Side-chain substitutions in a nanobody against an Acidocella LTD domain-containing protein

The starting design was a nanobody (VHH) modelled against an LTD domain-containing protein from Acidocella, possibly a single domain of it. All structures and outcomes here are computed predictions, and none came from an assay.

Target: MRIILRSVFLAASLLSGPGLTWAAIGVNADHGAVWQTTKIGETTQGFLEIHNNGTASDVLTGWDCPVAGATTLVDGAGKALTSLTIQPGQSVTLSANGPHLVLQSTHFTVDYGSLVPCSLTFRDAGDVGVYLNAVPAP

Starting nanobody: QVQLQESGGGLVQAGGSLRLSCAASGNTFSTSAMGWYRQAPGKEREFVAAIMTSGITMYADSVKGRFTISRDNAKNTVYLQMNSLKPEDTAVYYCASFKYGYWGQGTQVTVSS

A model of the two together, with the target as the first chain:
Amino acid sequence: MRIILRSVFLAASLLSGPGLTWAAIGVNADHGAVWQTTKIGETTQGFLEIHNNGTASDVLTGWDCPVAGATTLVDGAGKALTSLTIQPGQSVTLSANGPHLVLQSTHFTVDYGSLVPCSLTFRDAGDVGVYLNAVPAP
Amino acid sequence: QVQLQESGGGLVQAGGSLRLSCAASGNTFSTSAMGWYRQAPGKEREFVAAIMTSGITMYADSVKGRFTISRDNAKNTVYLQMNSLKPEDTAVYYCASFKYGYWGQGTQVTVSS
Repeated sequence: MRIILRSVFLAASLLSGPGLTWAAIGVNADHGAVWQTTKIGETTQGFLEIHNNGTASDVLTGWDCPVAGATTLVDGAGKALTSLTIQPGQSVTLSANGPHLVLQSTHFTVDYGSLVPCSLTFRDAGDVGVYLNAVPAP
Repeated sequence: QVQLQESGGGLVQAGGSLRLSCAASGNTFSTSAMGWYRQAPGKEREFVAAIMTSGITMYADSVKGRFTISRDNAKNTVYLQMNSLKPEDTAVYYCASFKYGYWGQGTQVTVSS
């Protein structure tokens, strides 16, 4: 999966060069889900996990799910967020009871079993793709 | 208004390749993420690939490594290069413009064993 950034490496490194490392190891996202919709124009919620496998913090600063007319990141109370810091080694879960995505005014129905492509923008890792699997709303 | 026209489908033997094209008419192609979906008879439409305006590409697991999505904004065209085709790739393939909510009419791909 290209969403799992890898690695390593390259950078190539040099065995004896000034090192470096890397290692931008990446920030990746997985476990995407979105509640299905049945009508065009509905608003729905999106969820995922963000993993920072690197040695420095990174900051989620952007989010876009193109099926939506607008995508927002909100906290558990529904208040809009402008960023989210992910510490080294941290995994952050976007869930209905915490921070999560709101996909407003969807241009297509989000059909059960479909995958919805989204991108996340991180200050240091750049743009990271993730797709959300459409499931029934609880 | 945007119209999408797919082409390049057809009958191909397993292991073969096809390149699908989707030409967009209208004046705002370059501001939309584009994608390909497919639907086999009796099944739900499923995601195949997407290309964002930033250039990020994403693929369903079932096609990763075999299919490549690309776009040419000067020609208002998105492509799907399909290699190593399998019978389970048989479907109608639809181009989608996410920003405007449009589907193309679809192009049939049939992969014989």

Numbering runs sequentially along each chain, without an antibody scheme. The nanobody's CDR2 lay across target strands bearing Pro117 and Asp127 to Val130, while CDR1 and CDR3 met loops bearing Pro66, Val67, His107 and Phe108. The framework also took part, with Phe47 against target Leu115 and Pro117, Trp103 against Phe108, and Asp61 hydrogen-bonded to Tyr131. Below, substituted positions belong to the nanobody and the residues they touch belong to the target. Each mutant was built on the incumbent, the best design at that point, and compared with it.

1. Ala33→His changed a CDR1 residue that rested on Pro66. The prediction was a far worse binder. No reliable pose emerged, perhaps because a bulky, polar ring could not fit where a methyl group had been.

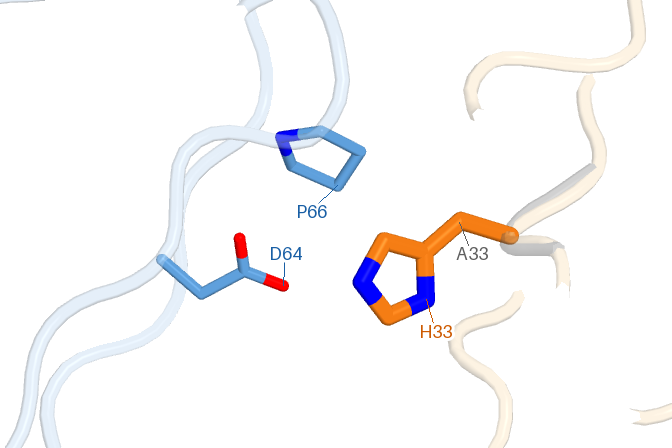
Ala33→His laid onto the earlier pose, with the old side chain gray, the new one orange, and target Asp64 and Pro66 blue. The close-ups each come from a single predicted structure, whose polar contacts are dashed; only those that persist from model to model count as bonds in the text.

2. Phe98→Thr replaced a CDR3 ring that touched Pro66, Val67, Phe108 and Pro117. This mutant was likely to bind much less avidly than the incumbent. It could not be placed with confidence, and threonine was probably too small and polar for these hydrophobic neighbours.

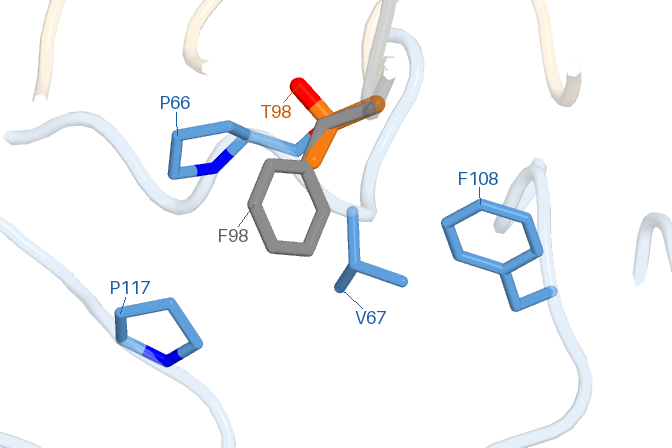
Phe98→Thr laid onto the earlier pose, with target Pro66, Val67, Phe108 and Pro117.

3. Phe98→Ile replaced the same ring, with the same four partners. The mutant won on predicted affinity and became the incumbent. Ile98 kept Pro66, Val67 and Phe108 but no longer reached Pro117. Isoleucine is branched like threonine but larger and wholly nonpolar, so a snug hydrophobic fit seemed to matter more than reach.

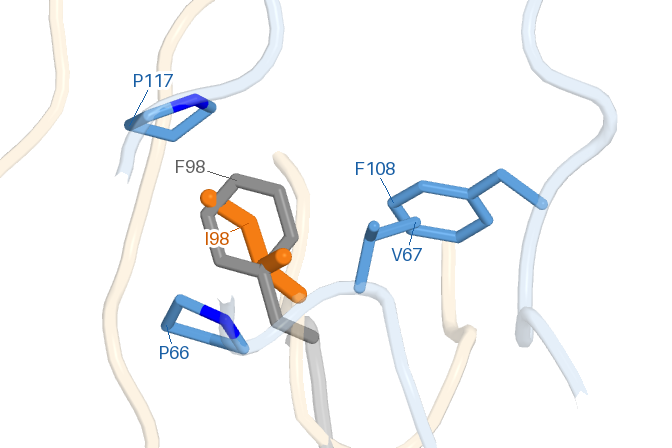
Phe98→Ile beside target Pro66, Val67, Phe108 and Pro117.

4. Met52→Phe/Met58→Phe altered two CDR2 residues. In the incumbent, Met52 touched Pro66, Cys118 and Ser119, and Met58 touched Pro117, Cys118, Gly129 and Val130. The pair produced tighter modelled binding, and both were carried forward. Phe52 added Pro117, and Phe58 traded Cys118 for Tyr131, although nanobody Ala50 lost Pro117 and Asp61 lost its hydrogen bond to Tyr131. Rigid rings may have covered this surface better than flexible methionines, but neither substitution could be credited alone.

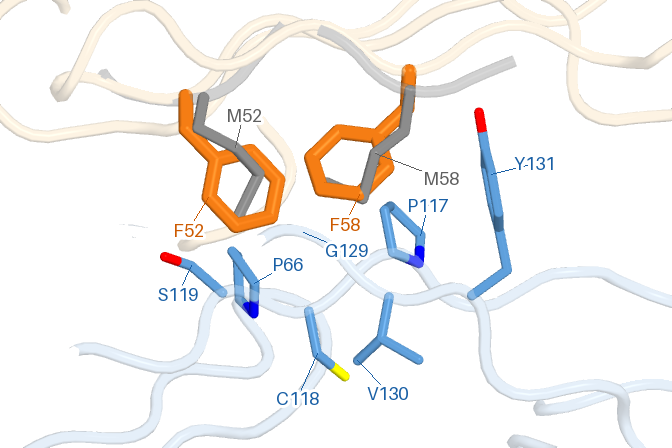
Met52→Phe/Met58→Phe with target Pro66, Pro117 to Ser119, and Gly129 to Tyr131.

5. Ile98→Phe restored the original ring where isoleucine now lay against Pro66 and Val67. The result was a far worse predicted binder. The ring touched Pro66 and Phe108 but missed Val67. Isoleucine had now beaten phenylalanine in two backgrounds, suggesting that its shape better suited the Pro66–Val67 loop.

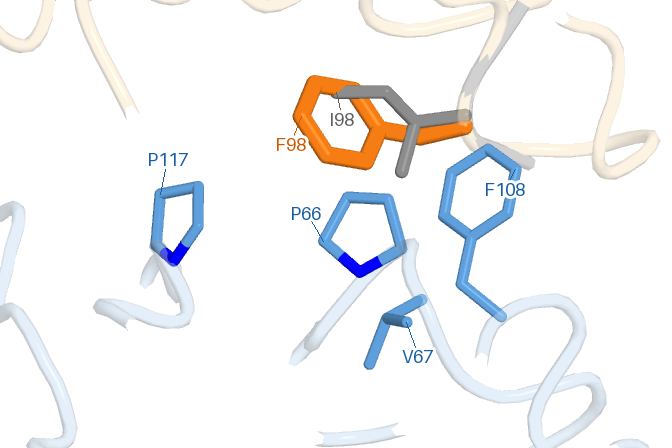
Ile98→Phe beside target Pro66, Val67, Phe108 and Pro117.

6. Phe58→Tyr added a hydroxyl to the ring lying on Pro117, Gly129, Val130 and Tyr131. This mutant was expected to bind far less avidly than the incumbent. It had no dependable pose. Burying a hydroxyl without a hydrogen-bond partner is costly, which may explain the result.

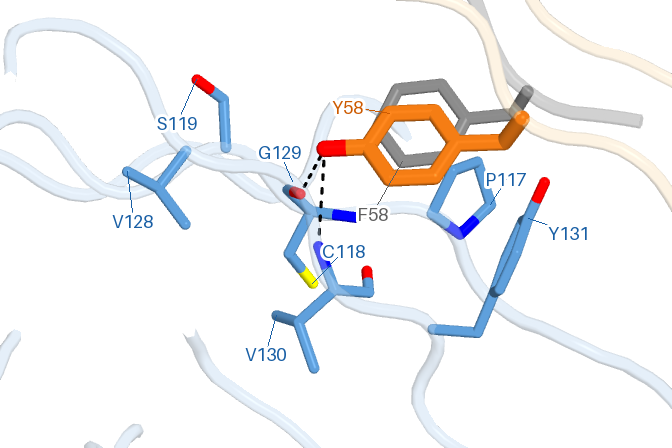
Phe58→Tyr near target Pro117 to Ser119 and Val128 to Tyr131.

7. Phe58→His put a smaller ring against those same four residues. It lost heavily on predicted affinity. Again the pose was uncertain, and since rings both larger and smaller than phenylalanine had fared badly, polarity was a likelier cause than size.

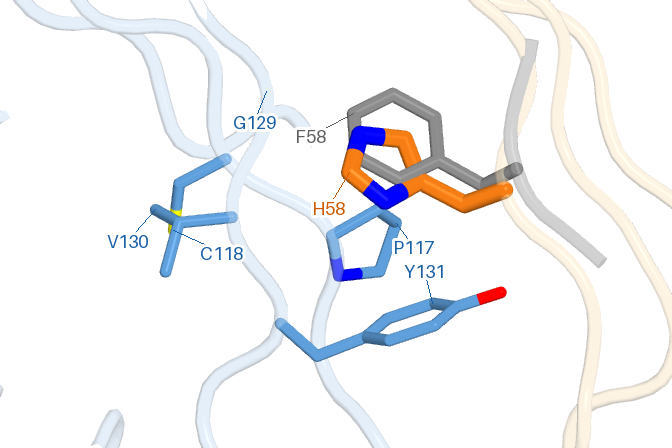
Phe58→His near target Pro117, Cys118 and Gly129 to Tyr131.

8. Ala96→Ile/Ile98→Pro changed two CDR3 residues, the first grazing Phe108 and the second touching Pro66 and Val67. Together they produced much weaker computed binding. Ile96 met His107 and Phe108, while Pro98 kept Pro66, lost Val67 and made a backbone hydrogen bond to His107. Nanobody Ser54 gained Asp127 and Phe47 lost Leu115, hinting that the whole binder had shifted. Either added bulk or proline's constrained backbone could have been responsible.

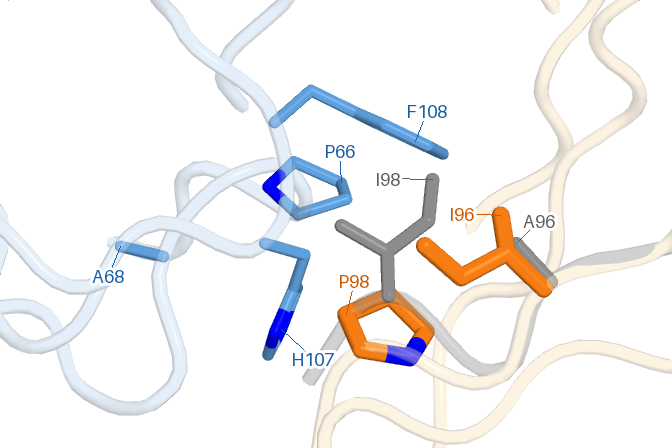
Ala96→Ile/Ile98→Pro, with the old binder laid onto the new pose, beside target Pro66, Ala68, His107 and Phe108.

9. Ala33→Val modestly enlarged the side chain resting on Pro66. The prediction was a worse binder, though by less than with histidine. Val33 still touched only Pro66, so the contacts did not explain the loss, but crowding would fit both results.

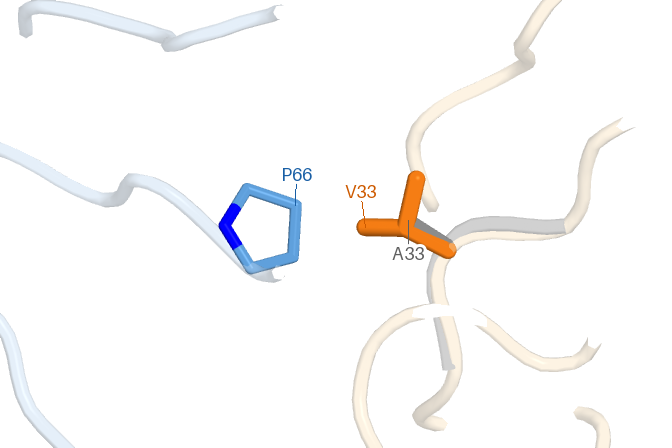
Ala33→Val beside target Pro66.

10. Ala33→Leu/Ala96→Gly enlarged the residue on Pro66 and trimmed the one brushing Phe108. The mutant was likely to bind much less avidly than the incumbent. Leu33 reached Pro66 and Pro117, whereas Gly96 made no lasting contact. Elsewhere on the nanobody, Ile56 gained Gly129, but Phe47 lost Leu115 and Ile98 lost Val67. Leucine may have wedged the surfaces apart, although glycine could also have loosened CDR3.

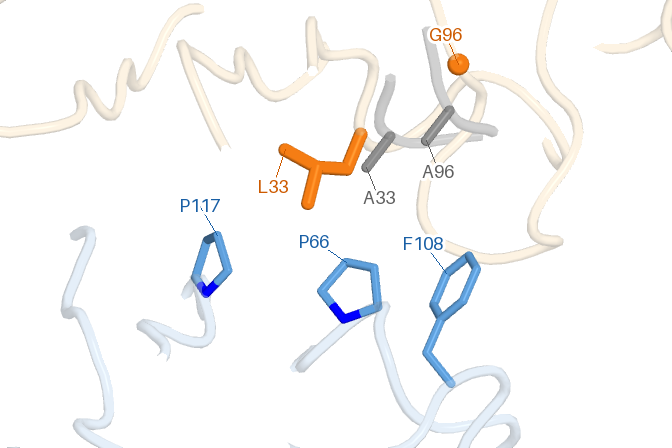
Ala33→Leu/Ala96→Gly with target Pro66, Phe108 and Pro117.

11. Ile56→Tyr replaced a CDR2 side chain that leaned on Asp127. Against the incumbent, it lost by a wide margin on predicted affinity. Tyr56 left Asp127 for Val128 and Gly129 and hydrogen-bonded to the Gly129 backbone. These contacts offered no clear cause, and they showed that a new hydrogen bond need not improve a design.

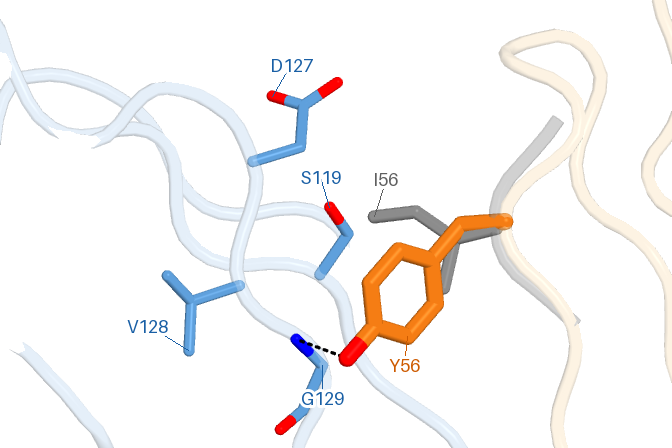
Ile56→Tyr near target Ser119, Asp127, Val128 and Gly129.

12. Tyr59→Phe removed the hydroxyl from a CDR2 residue whose backbone hydrogen-bonded to Tyr131. Modelled binding was essentially unaltered, and Tyr59 stayed. The bond persisted, as one would expect of a contact made through the main chain.

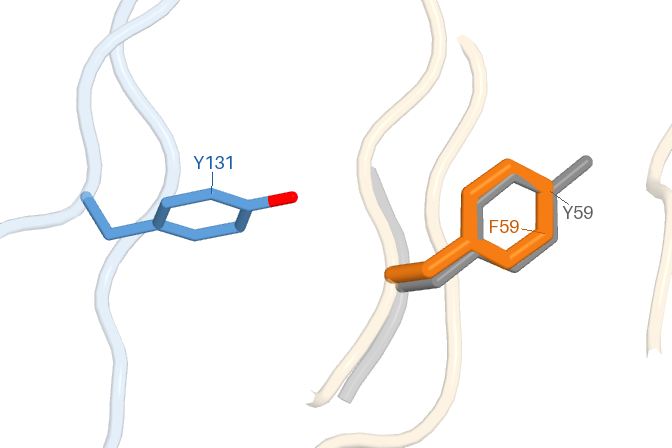
Tyr59→Phe beside target Tyr131.

13. Phe52→Tyr added a hydroxyl to the ring touching Pro66, Pro117, Cys118 and Ser119. This gave a far worse predicted binder. No convincing pose was found, perhaps because the largely nonpolar site could neither house nor satisfy the hydroxyl.

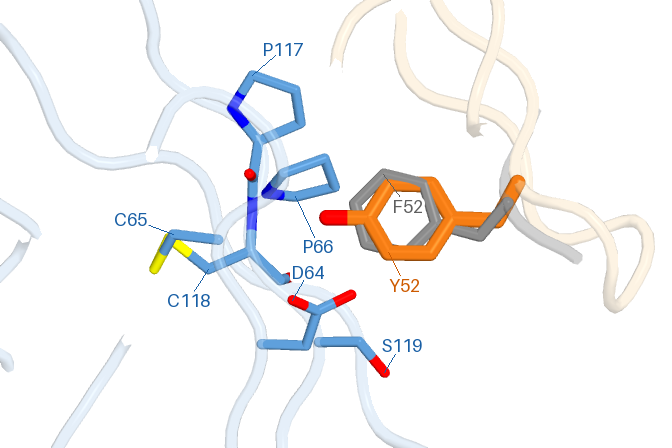
Phe52→Tyr near target Asp64 to Pro66 and Pro117 to Ser119.

14. Phe58→Ile put a branched aliphatic chain where the ring met Pro117, Gly129, Val130 and Tyr131. The mutant was expected to bind more avidly and became the incumbent. Ile58 held all four contacts, while nanobody Ala50 regained Pro117 and Asp61 regained its hydrogen bond to Tyr131. The smaller side chain probably let its neighbours settle closer while keeping the site hydrophobic.

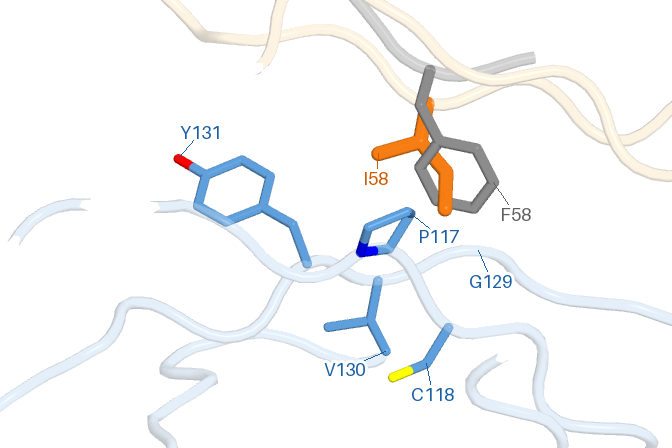
Phe58→Ile near target Pro117, Cys118 and Gly129 to Tyr131.

15. Phe52→His exchanged the ring on Pro66, Pro117, Cys118 and Ser119 for an imidazole. It lost badly on predicted affinity. The model could not settle on a pose, which, together with the tyrosine result, suggested that this site disfavored polar groups.

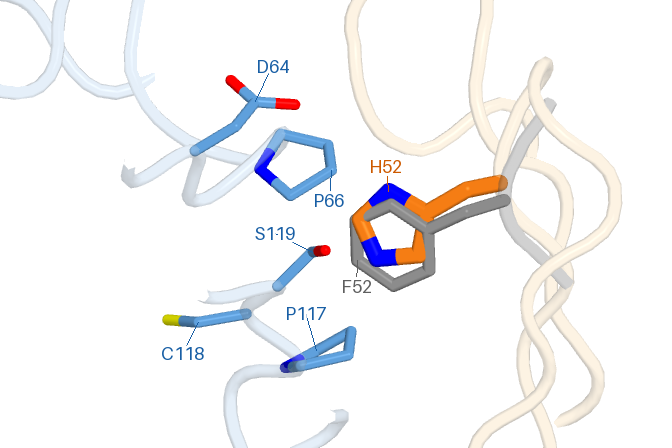
Phe52→His near target Asp64, Pro66 and Pro117 to Ser119.

16. Ala96→Tyr placed a large ring where alanine had only skimmed Phe108. It produced much weaker computed binding. No trustworthy pose resulted, so the light contact of alanine probably had not meant that there was room for a ring.

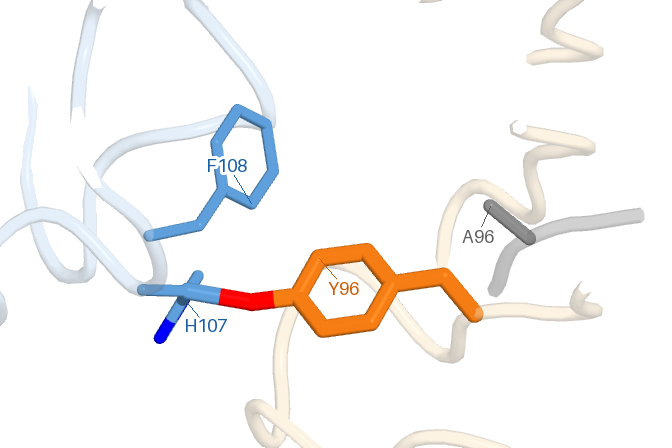
Ala96→Tyr near target His107 and Phe108.

The best design overall was mutant 14, which differed from the start by Met52→Phe/Met58→Ile/Phe98→Ile. It was predicted to bind far better than the start, and its interface was modelled with confidence.

Final nanobody: QVQLQESGGGLVQAGGSLRLSCAASGNTFSTSAMGWYRQAPGKEREFVAAIFTSGITIYADSVKGRFTISRDNAKNTVYLQMNSLKPEDTAVYYCASIKYGYWGQGTQVTVSS

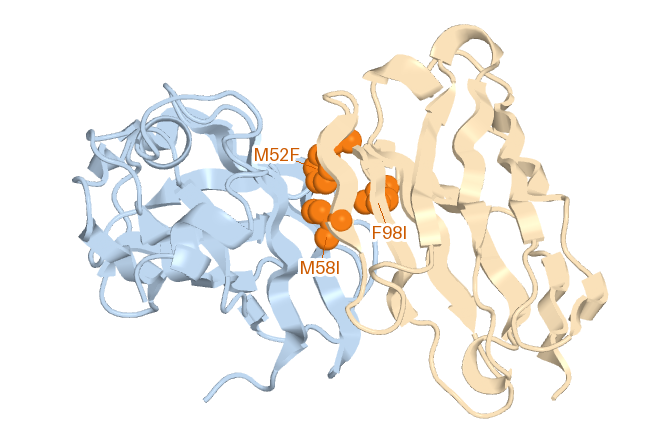
The whole final complex, with the target pale blue, the binder pale orange, and side chains that differ from the start as orange spheres.

Against this target, the predictions favored well-fitted nonpolar side chains around its Pro66 and Pro117. Three nanobody positions stood out: phenylalanine at 52 bridging the two prolines, isoleucine at 58 on Pro117 and Gly129 to Tyr131, and isoleucine at 98 on Pro66 and Val67. Nanobody Phe47, Ala50 and Trp103 and the hydrogen bonds from Asp61 and the Lys99 backbone supported them, though none was varied. Nanobody Glu44 sat near the like-charged target Asp111, an untested possible liability.

The predictions also favored keeping alanine at 33 and 96 and isoleucine at 56, while position 59 accepted either tyrosine or phenylalanine. They weighed against polar side chains at 52, 58 and 98, extra bulk at 33, and aromatic rings at 96 and 98, as well as tyrosine at 56.